Client: The target is a winged helix-turn-helix domain-containing protein from Pseudoalteromonas sp.: MMINQRQRILAFLETAPSGLTSHEAEKKLACARLAARVSELRGLGHPIQDKWIYMRNRYGQKVKIKRYFINKADLT

The starting antibody Fv, with heavy chain (HC) and light chain (LC) each numbered sequentially, is: VH: QVQLKESGPGLVQPSQTLSLTCTVSGFSLYYPYDNWVRQATGRGLEWMGGVFYSGLTIYNSALKSRLTITRDTSKSQVFLKMHSLQSEDTATYYCARARRNDDSGGLYIDAWGQGTTVTVSS VL: DIQMTQSPASLSASLGETVTIECRASEDIDDDLAWYQQKPGKSPQLLIYNADNLDTGVPSRFSGSGSGTQYSLKINSLQSEDVASYFCQHFYDFIATFGGGTKLELK

Computed backbone of the complex, before any changes:
């Protein structure tokens, strides 16, 4: 019962409406290079969007993190 | 809330192909991950496989060789086709919709169909 | 693949008693555990998600606890409508695995 990393990312994006960051992809999906996998999925026609969000790291510093997501309307 | 209803034949012959339909009604704010789960009389629940909104499918490895799950999003339907039925396939078959509560949580099934009983005769 | 081991397989208890059902995962599942109730002749229904969150409408006498590999479902002040089979369940890599179930009966 194996799915590849691209399928795993696509399945997560379809079930997590707030989307996925690189940190979450590494922690939850064992994906070290989310941006590369998203590029591949976009090349296959999947309507993956992105936006920048701001978060605080463990030192309290504000950092800019890219979040990838699929809008429900784009899945229809 | 989302409601699911399974339909299909009640009695099938060995070696035949089972075809089941799950019809989904109601409104959901979340992307569907729809699953088939079966239960033999007096036994536990066995996950058979699931299908995402995109049509990507994942199967129980023990059933994969004879199982196909598909969806028709325009009709809000999910399908199960299973070949080469045998007596051990006699069970109640459920469709079940999974979701996450938020992005930090895992998946869980928040809606189950009523079930449809399939008996494989000799 | 993750295995879910549920105990006991069956349980008899009297009205008003407190009962506990255990579920053990073969690996740390990070609280990603659900509990379902299946009343006789009915389909399963969600009780608890994410280990300790009651689904809407579930009586407060039900509670979930645990972490890591060990989880529990507790029913305080058992009622007659609680006669059911109970299943724990975890999704690993989008694959659902259920515990073997616990059949709860009244004495």
């Amino acid at each position: 019962m194996m799915i590849n990393q691209r399928q795993r990312i696509l399945a997560f994006l379809e079930t997590a409406p707030s989307g996925l960051t690189s940190h979450e992809a590494e922690k939850k999906l064992a994906c070290a290079r989310l941006a590369a996998r998203v590029s591949e999925l976009r090349g296959l026609g999947h309507p993956i969007q992105d936006k920048w969000i701001y978060m605080r790291n463990r030192y309290g510093q504000k950092v800019k993190i890219k979040r990838y997501f699929i809008n429900k309307a784009d899945l229809t | 809330q989302v409601q699911l209803k399974e339909s299909g034949p009640g009695l099938v012959q060995p070696s035949q192909t089972l075809s089941l339909t799950c019809t989904v009604s109601g409104f959901s704010l979340y992307y569907p991950y729809d699953n088939w789960v079966r239960q033999a009389t007096g036994r536990g629940l066995e996950w058979m496989g699931g299908v995402f909104y995109s049509g990507l499918t994942i199967y129980n490895s023990a059933l994969k060789s004879r199982l196909t799950i598909t969806r028709d999003t325009s009709k809000s339907q999910v399908f199960l086709k299973m070949h080469s039925l045998q007596s051990e396939d006699t069970a109640t078959y459920y469709c079940a919709r999974a979701r996450r509560n938020d992005d930090s949580g895992g998946l869980y099934i928040d809606a189950w169909g009523q079930g449809t009983t399939v008996t494989v005769s000799s | 693949d993750i295995q879910m081991t549920q105990s006991p397989a069956s349980l008899s208890a009297s009205l008003g008693e407190t009962v506990t059902i255990e579920c053990r995962a073969s690996e740390d599942i990070d609280d990603d555990l659900a509990w379902y109730q299946q009343k006789p002749g009915k389909s399963p229904q969600l009780l608890i998600y994410n280990a300790d969150n009651l689904d809407t409408g579930v009586p407060s006498r039900f509670s979930g606890s645990g972490s890591g590999t060990q989880y529990s479902l507790k029913i305080n002040s058992l009622q007659s409508e609680d006669v059911a089979s109970y299943f724990c369940q975890h999704f690993y890599d989008f694959i659902a695995t259920f515990g073997g179930g616990t059949k709860l009966e009244l004495k």

Consultant: Nothing here is measured in a lab; every structure and outcome comes from computational prediction.

Client: The first trial is HC Y31F. Tyr31 lies in CDR-H1 against target Glu14, Lys72 and Leu75, and hydrogen-bonds to the Lys72 backbone. What happens?

Consultant: The substitution is predicted to be neutral, so the starting design remains the template. Phenylalanine loses the hydrogen bond but keeps those neighbours and adds target Ile70 and Asn71. The ring probably matters more than its hydroxyl.

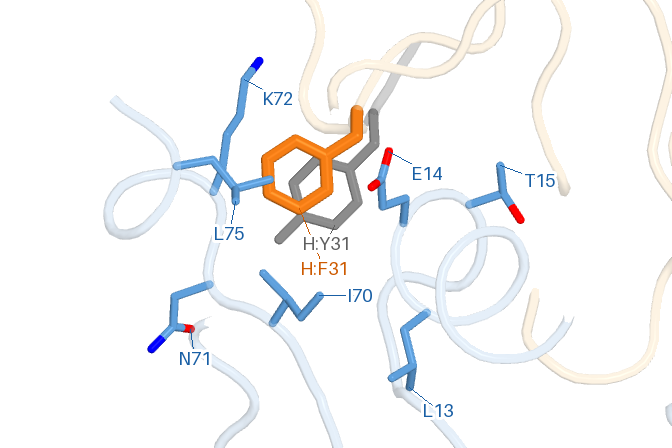
HC Y31F near target Glu14, Lys72 and Leu75, with the old side chain gray, the new one orange and target residues blue. In every panel, a dashed line is a polar contact in that particular model; the text goes by what most predictions agree on, which may be fewer bonds.

Client: What about HC P32L? This CDR-H1 proline makes no stable contact with the target.

Consultant: It is predicted to bind better and becomes the template. Leucine only grazes target Leu75, and the backbone hydrogen bond from HC Ser28 to target Lys72 disappears. The contacts hardly explain the gain; removing proline's constraint may let the loop settle differently.

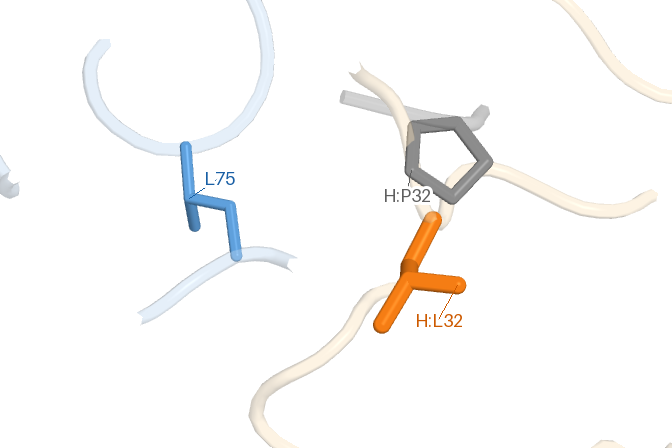
HC P32L beside target Leu75.

Client: Next come HC G105F in CDR-H3 and LC D32E in CDR-L1. Neither original residue holds a contact with the target.

Consultant: Predicted binding is stronger, and both enter the template. Phe105 rests against target Phe12, Glu24 and Lys28, while LC Glu32 and LC Asp30 form salt bridges with that lysine. HC Asp102 takes over from Asp103 in bonding to target Ser18. The ring plausibly covers unused surface and the longer acid reaches a positive charge, but their contributions cannot be separated.

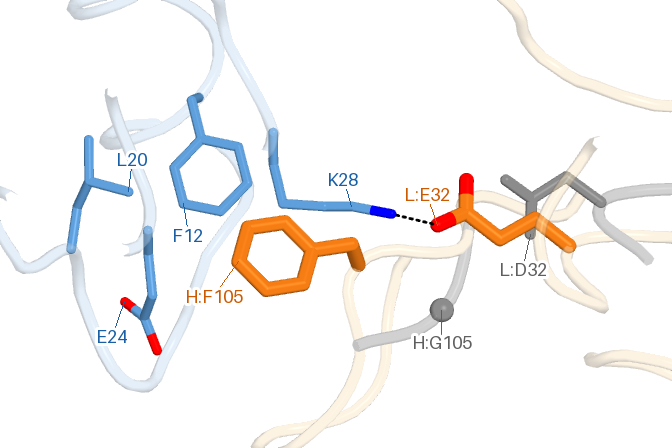
HC G105F and LC D32E with target Phe12, Glu24 and Lys28.

Client: How about HC Y30T with Y31F? Tyr30 just brushes target Lys72. Tyr31 now touches target Glu14, Thr15, Pro17, Lys72 and Leu75, and bonds to the backbones of Ile70 and Lys72.

Consultant: The pair ranks about the same, and the template stays. Thr30 meets target Lys72, Leu75 and Thr76, while Phe31 keeps much of the packing without the hydrogen bonds. Both may be neutral, or a gain may offset a loss.

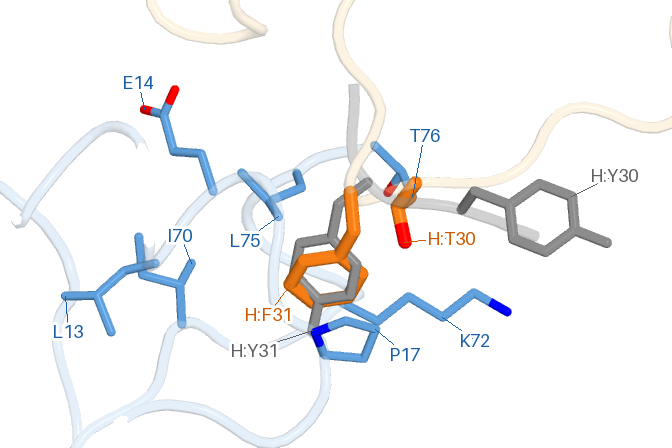
HC Y30T and Y31F near target Pro17, Lys72, Leu75 and Thr76.

Client: And HC R100H? This CDR-H3 arginine lies along target Phe12, Thr15 and Ala16, hydrogen-bonding to the side chain and backbone of Thr15.

Consultant: That variant is expected to be a weaker binder and is set aside. Histidine touches the same residues and still bonds to Thr15, so the contacts give no clear explanation. Arginine's reach or positive charge may suit the site better.

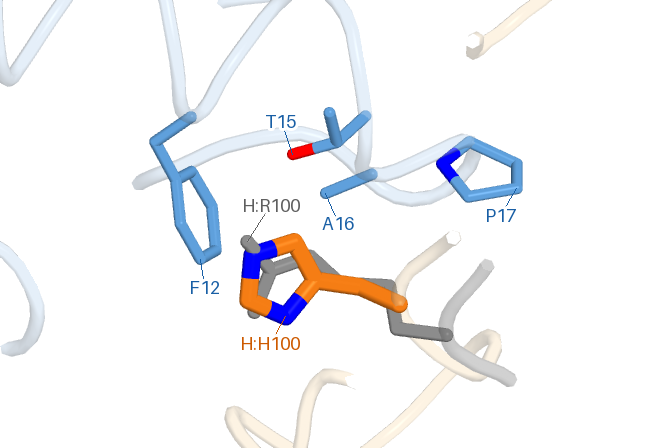
HC R100H against target Phe12, Thr15 and Ala16.

Client: What does HC L107F do? In the template, this CDR-H3 leucine has no lasting target contact.

Consultant: It ranks far worse, so leucine stays. Phenylalanine does reach target Thr15, which shows that an added contact need not help. The bulkier ring may crowd the loop, although the contacts do not establish that.

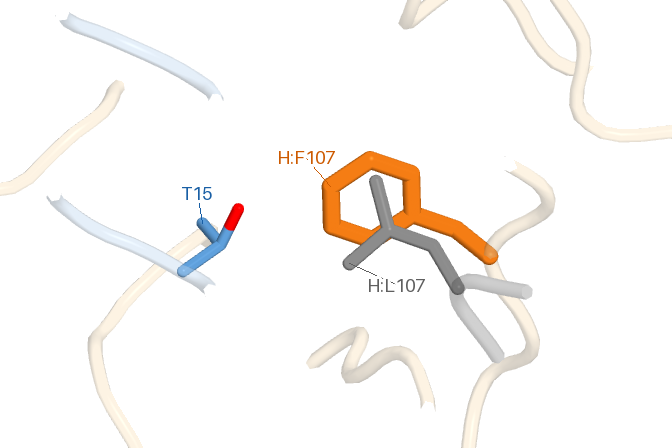
HC L107F beside target Thr15.

Client: Now HC Y31F is paired with HC D103G. Tyr31 spans the target's Glu14 and Lys72 regions with its backbone bonds intact, and Asp103 in CDR-H3 skims target Ser18.

Consultant: Predicted binding is essentially unchanged, as is the template. Phe31 preserves the packing, Gly103 still skims Ser18, and HC Asp102 hydrogen-bonds to that serine. Neither the hydroxyl nor the acid at 103 seems essential.

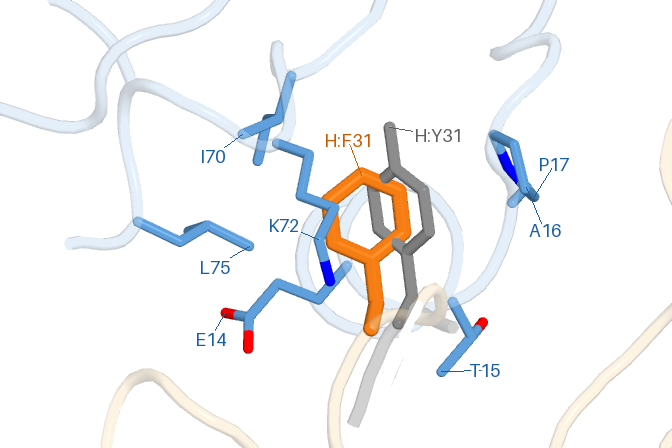
HC Y31F among target Glu14, Thr15, Pro17, Lys72 and Leu75.

Client: Take HC F105Y with LC D93F. Phe105 contacts target Phe12, Glu24 and Lys28, and Asp93 in CDR-L3 forms a salt bridge with target Arg8.

Consultant: Together they are predicted to be deleterious, and neither is kept. Tyr105 no longer engages the target. Phe93 touches target Arg8, Leu29 and Ala30 but cannot pair with arginine's charge. Losing either the ring's packing or the salt bridge could account for the drop.

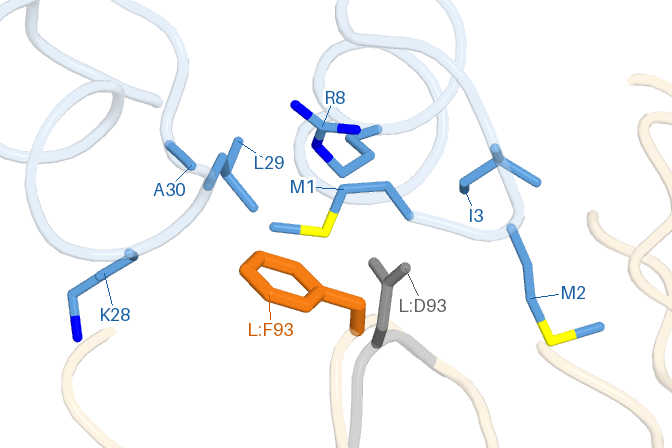
LC D93F near target Arg8, Leu29 and Ala30.

Client: What of HC I58F with LC I95F? Ile58 in CDR-H2 leans on target Ile3, and Ile95 in CDR-L3 makes glancing contact with target Met1.

Consultant: This design is predicted to bind much worse, so both isoleucines remain. Phe58 touches target Ile3 and Ala11, Phe95 loses touch with the target, and HC Arg100 loses its bond to the target's Thr15 backbone. Extra bulk near the target's N-terminus may shift the fit, with either ring possibly responsible.

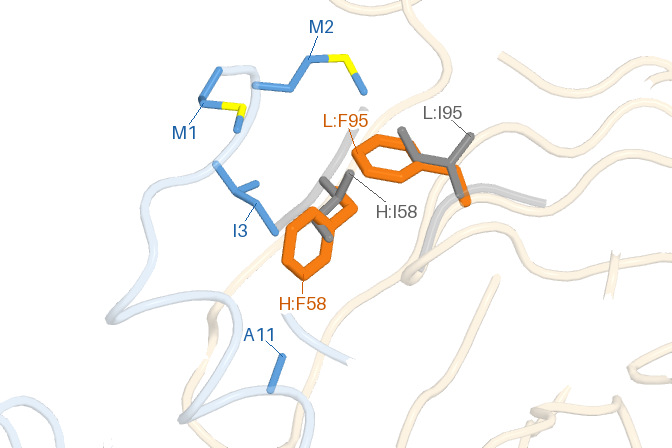
HC I58F and LC I95F near target Met1, Ile3 and Ala11.

Client: Consider HC L29N and R100K. Leu29 in CDR-H1 does not engage the target, while Arg100 covers target Phe12, Thr15 and Ala16 and bonds to Thr15.

Consultant: Predicted binding is weaker, and the template holds. Asn29 makes no contact either. Lysine keeps the charge but loses target Phe12 and the Thr15 hydrogen bonds. Alongside the histidine result, this suggests that arginine's long side chain and flat bonding group matter, though Asn29 might also unsettle its own loop.

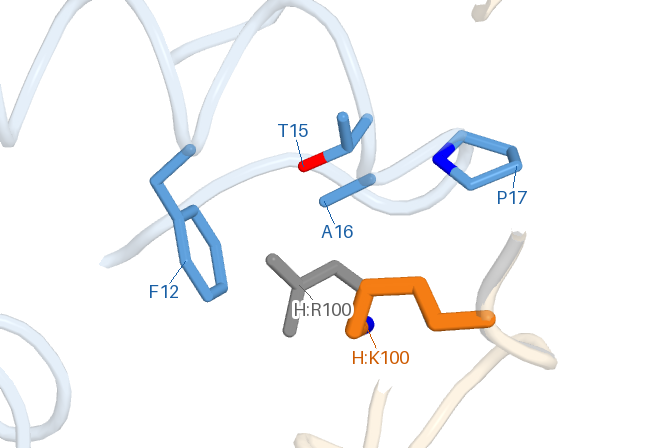
HC R100K with target Phe12, Thr15 and Ala16.

Client: How do HC Y31S and S54K fare? Tyr31 reaches from target Glu14 and Pro17 to Lys72 and Leu75. Ser54 in CDR-H2 hydrogen-bonds to target Glu14 through both backbone and side chain.

Consultant: The result is expected to be a much weaker binder and is dropped. Each new residue touches only Glu14, and lysine forms no salt bridge despite its opposite charge. The broad aromatic contact and the serine's hydrogen bonds vanish together, so either loss, or both, may be the cause.

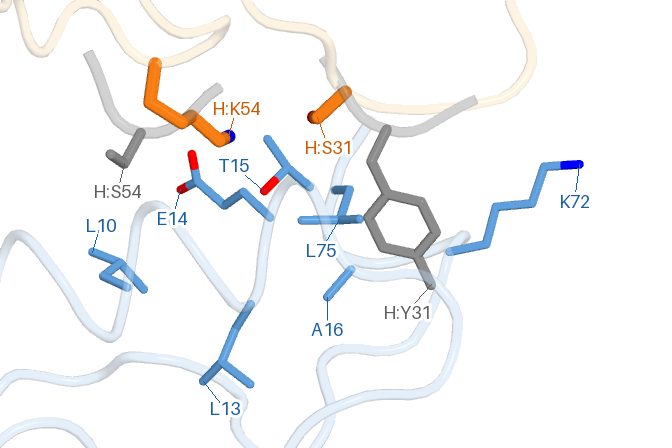
HC Y31S and S54K around target Glu14, Lys72 and Leu75.

Client: Next is HC Y30T with Y33Q, both in CDR-H1. Tyr30 lightly touches target Lys72, and Tyr33 lightly touches target Thr15.

Consultant: The combination is predicted to be beneficial and becomes the template. Thr30 settles against Lys72, Gln33 stays marginal at Thr15, and HC Tyr53 gains contact with target Asp74. Smaller residues may help neighbouring loops seat. Since Y30T gives no net gain alongside Y31F, Gln33 may contribute, but neither substitution is tested alone.

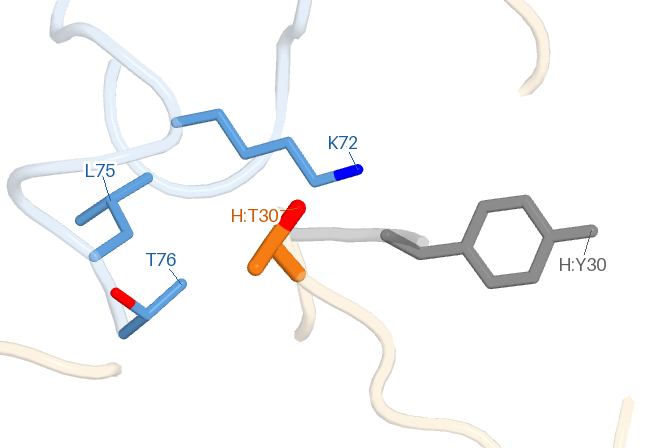
HC Y30T near target Lys72, Leu75 and Thr76.

Client: And HC D102E? This CDR-H3 aspartate rests on target Pro17.

Consultant: It ranks level with the template, which keeps aspartate. Glutamate touches the same proline, so the position apparently has room for a longer acid but no use for its reach.

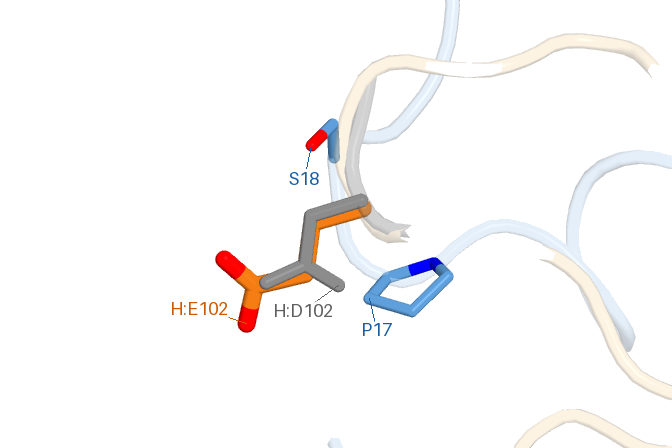
HC D102E beside target Pro17 and Ser18.

Client: What about HC F52I? The CDR-H2 ring lies over target Ala11 and Thr15.

Consultant: It is predicted to bind worse, so phenylalanine stays. Isoleucine retains both contacts and adds target Glu14, while HC Tyr53 loses target Asp74. A flat ring probably covers this helix face better than a branched side chain.

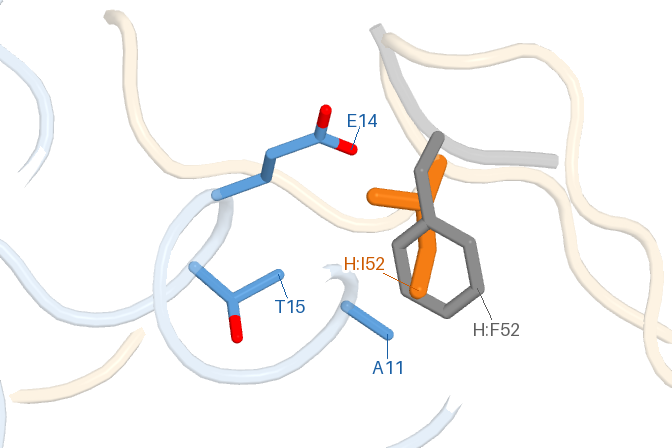
HC F52I against target Ala11, Glu14 and Thr15.

Client: Now HC Y31F with HC Y108F. Tyr31 contacts target Glu14 through Pro17, plus Lys72 and Leu75, and bonds to the Ile70 and Lys72 backbones. Tyr108 in CDR-H3 has no persistent target contact.

Consultant: The predicted effect is neutral, leaving the template unchanged. Phe31 keeps all the packing without the hydrogen bonds, and Phe108 remains out of contact. Both hydroxyls appear dispensable.

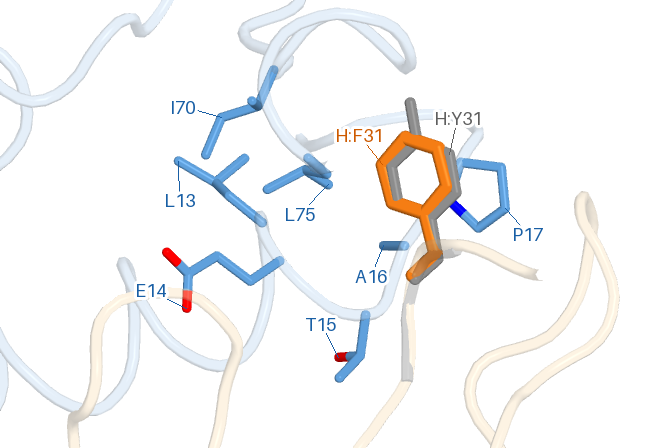
HC Y31F with target Glu14, Thr15, Ala16, Pro17 and Leu75.

Client: How does HC I58L do with LC F94L? Ile58 touches target Ile3, and Phe94 in CDR-L3 nestles among target Ile3, Arg8, Ala11 and Phe12.

Consultant: Predicted binding is far weaker, and neither is adopted. Leu58 keeps Ile3 and adds target Met1, but Leu94 loses Arg8 and Phe12. Leucine may underfill the ring's site. However, both trials that change HC Ile58 rank far worse, so its shape could matter too.

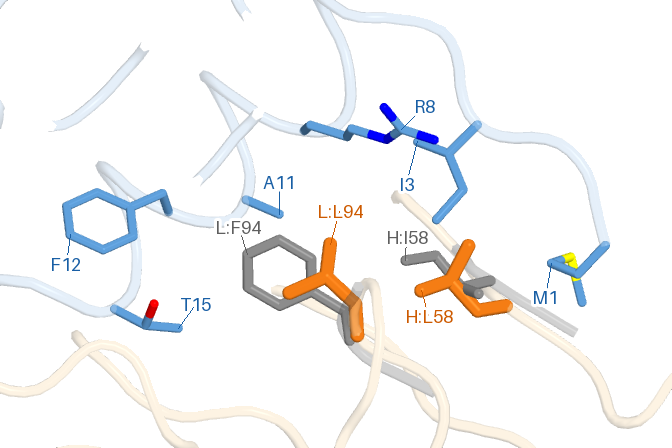
LC F94L and HC I58L near target Ile3, Arg8, Ala11 and Phe12.

Client: Which design is best overall?

Consultant: The template carrying HC Y30T, P32L, Y33Q and G105F with LC D32E. It ranks far better than the start, and its interface is predicted with confidence. Its sequence is: VH: QVQLKESGPGLVQPSQTLSLTCTVSGFSLTYLQDNWVRQATGRGLEWMGGVFYSGLTIYNSALKSRLTITRDTSKSQVFLKMHSLQSEDTATYYCARARRNDDSFGLYIDAWGQGTTVTVSS VL: DIQMTQSPASLSASLGETVTIECRASEDIDDELAWYQQKPGKSPQLLIYNADNLDTGVPSRFSGSGSGTQYSLKINSLQSEDVASYFCQHFYDFIATFGGGTKLELK

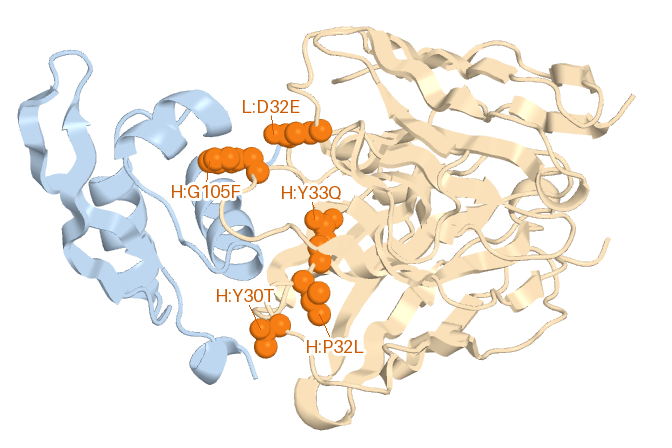
The final complex, with the target pale blue, the binder pale orange and side chains that differ from the start as orange spheres.

Client: So what does this target want from a binder?

Consultant: The predictions favor aromatic cover for the target helix running from Gln7 to Thr15, supplied by HC Phe52 and LC Phe94, with HC Phe105 reaching from target Phe12 to Lys28. HC 31 suits either tyrosine or phenylalanine, bridging to target Lys72 and Leu75, while HC Tyr53 covers target Asp74 to Thr76.

Among polar contacts, they favor HC Arg100 at target Thr15, HC Ser54 at target Glu14, and acids facing the target's positive charges: LC Asp93 at Arg8, and LC Asp30 and Glu32 at Lys28. In CDR-H1, they favor leucine over proline at 32, and threonine at 30 together with glutamine at 33. HC 102, 103 and 108 tolerate the changes tried.

They argue against shrinking the contacting rings, replacing HC Arg100 or Ile58, and adding bulk at HC 107 or LC 95. Several of these preferences rest on paired substitutions, so they apply more firmly to the combinations than to any single residue.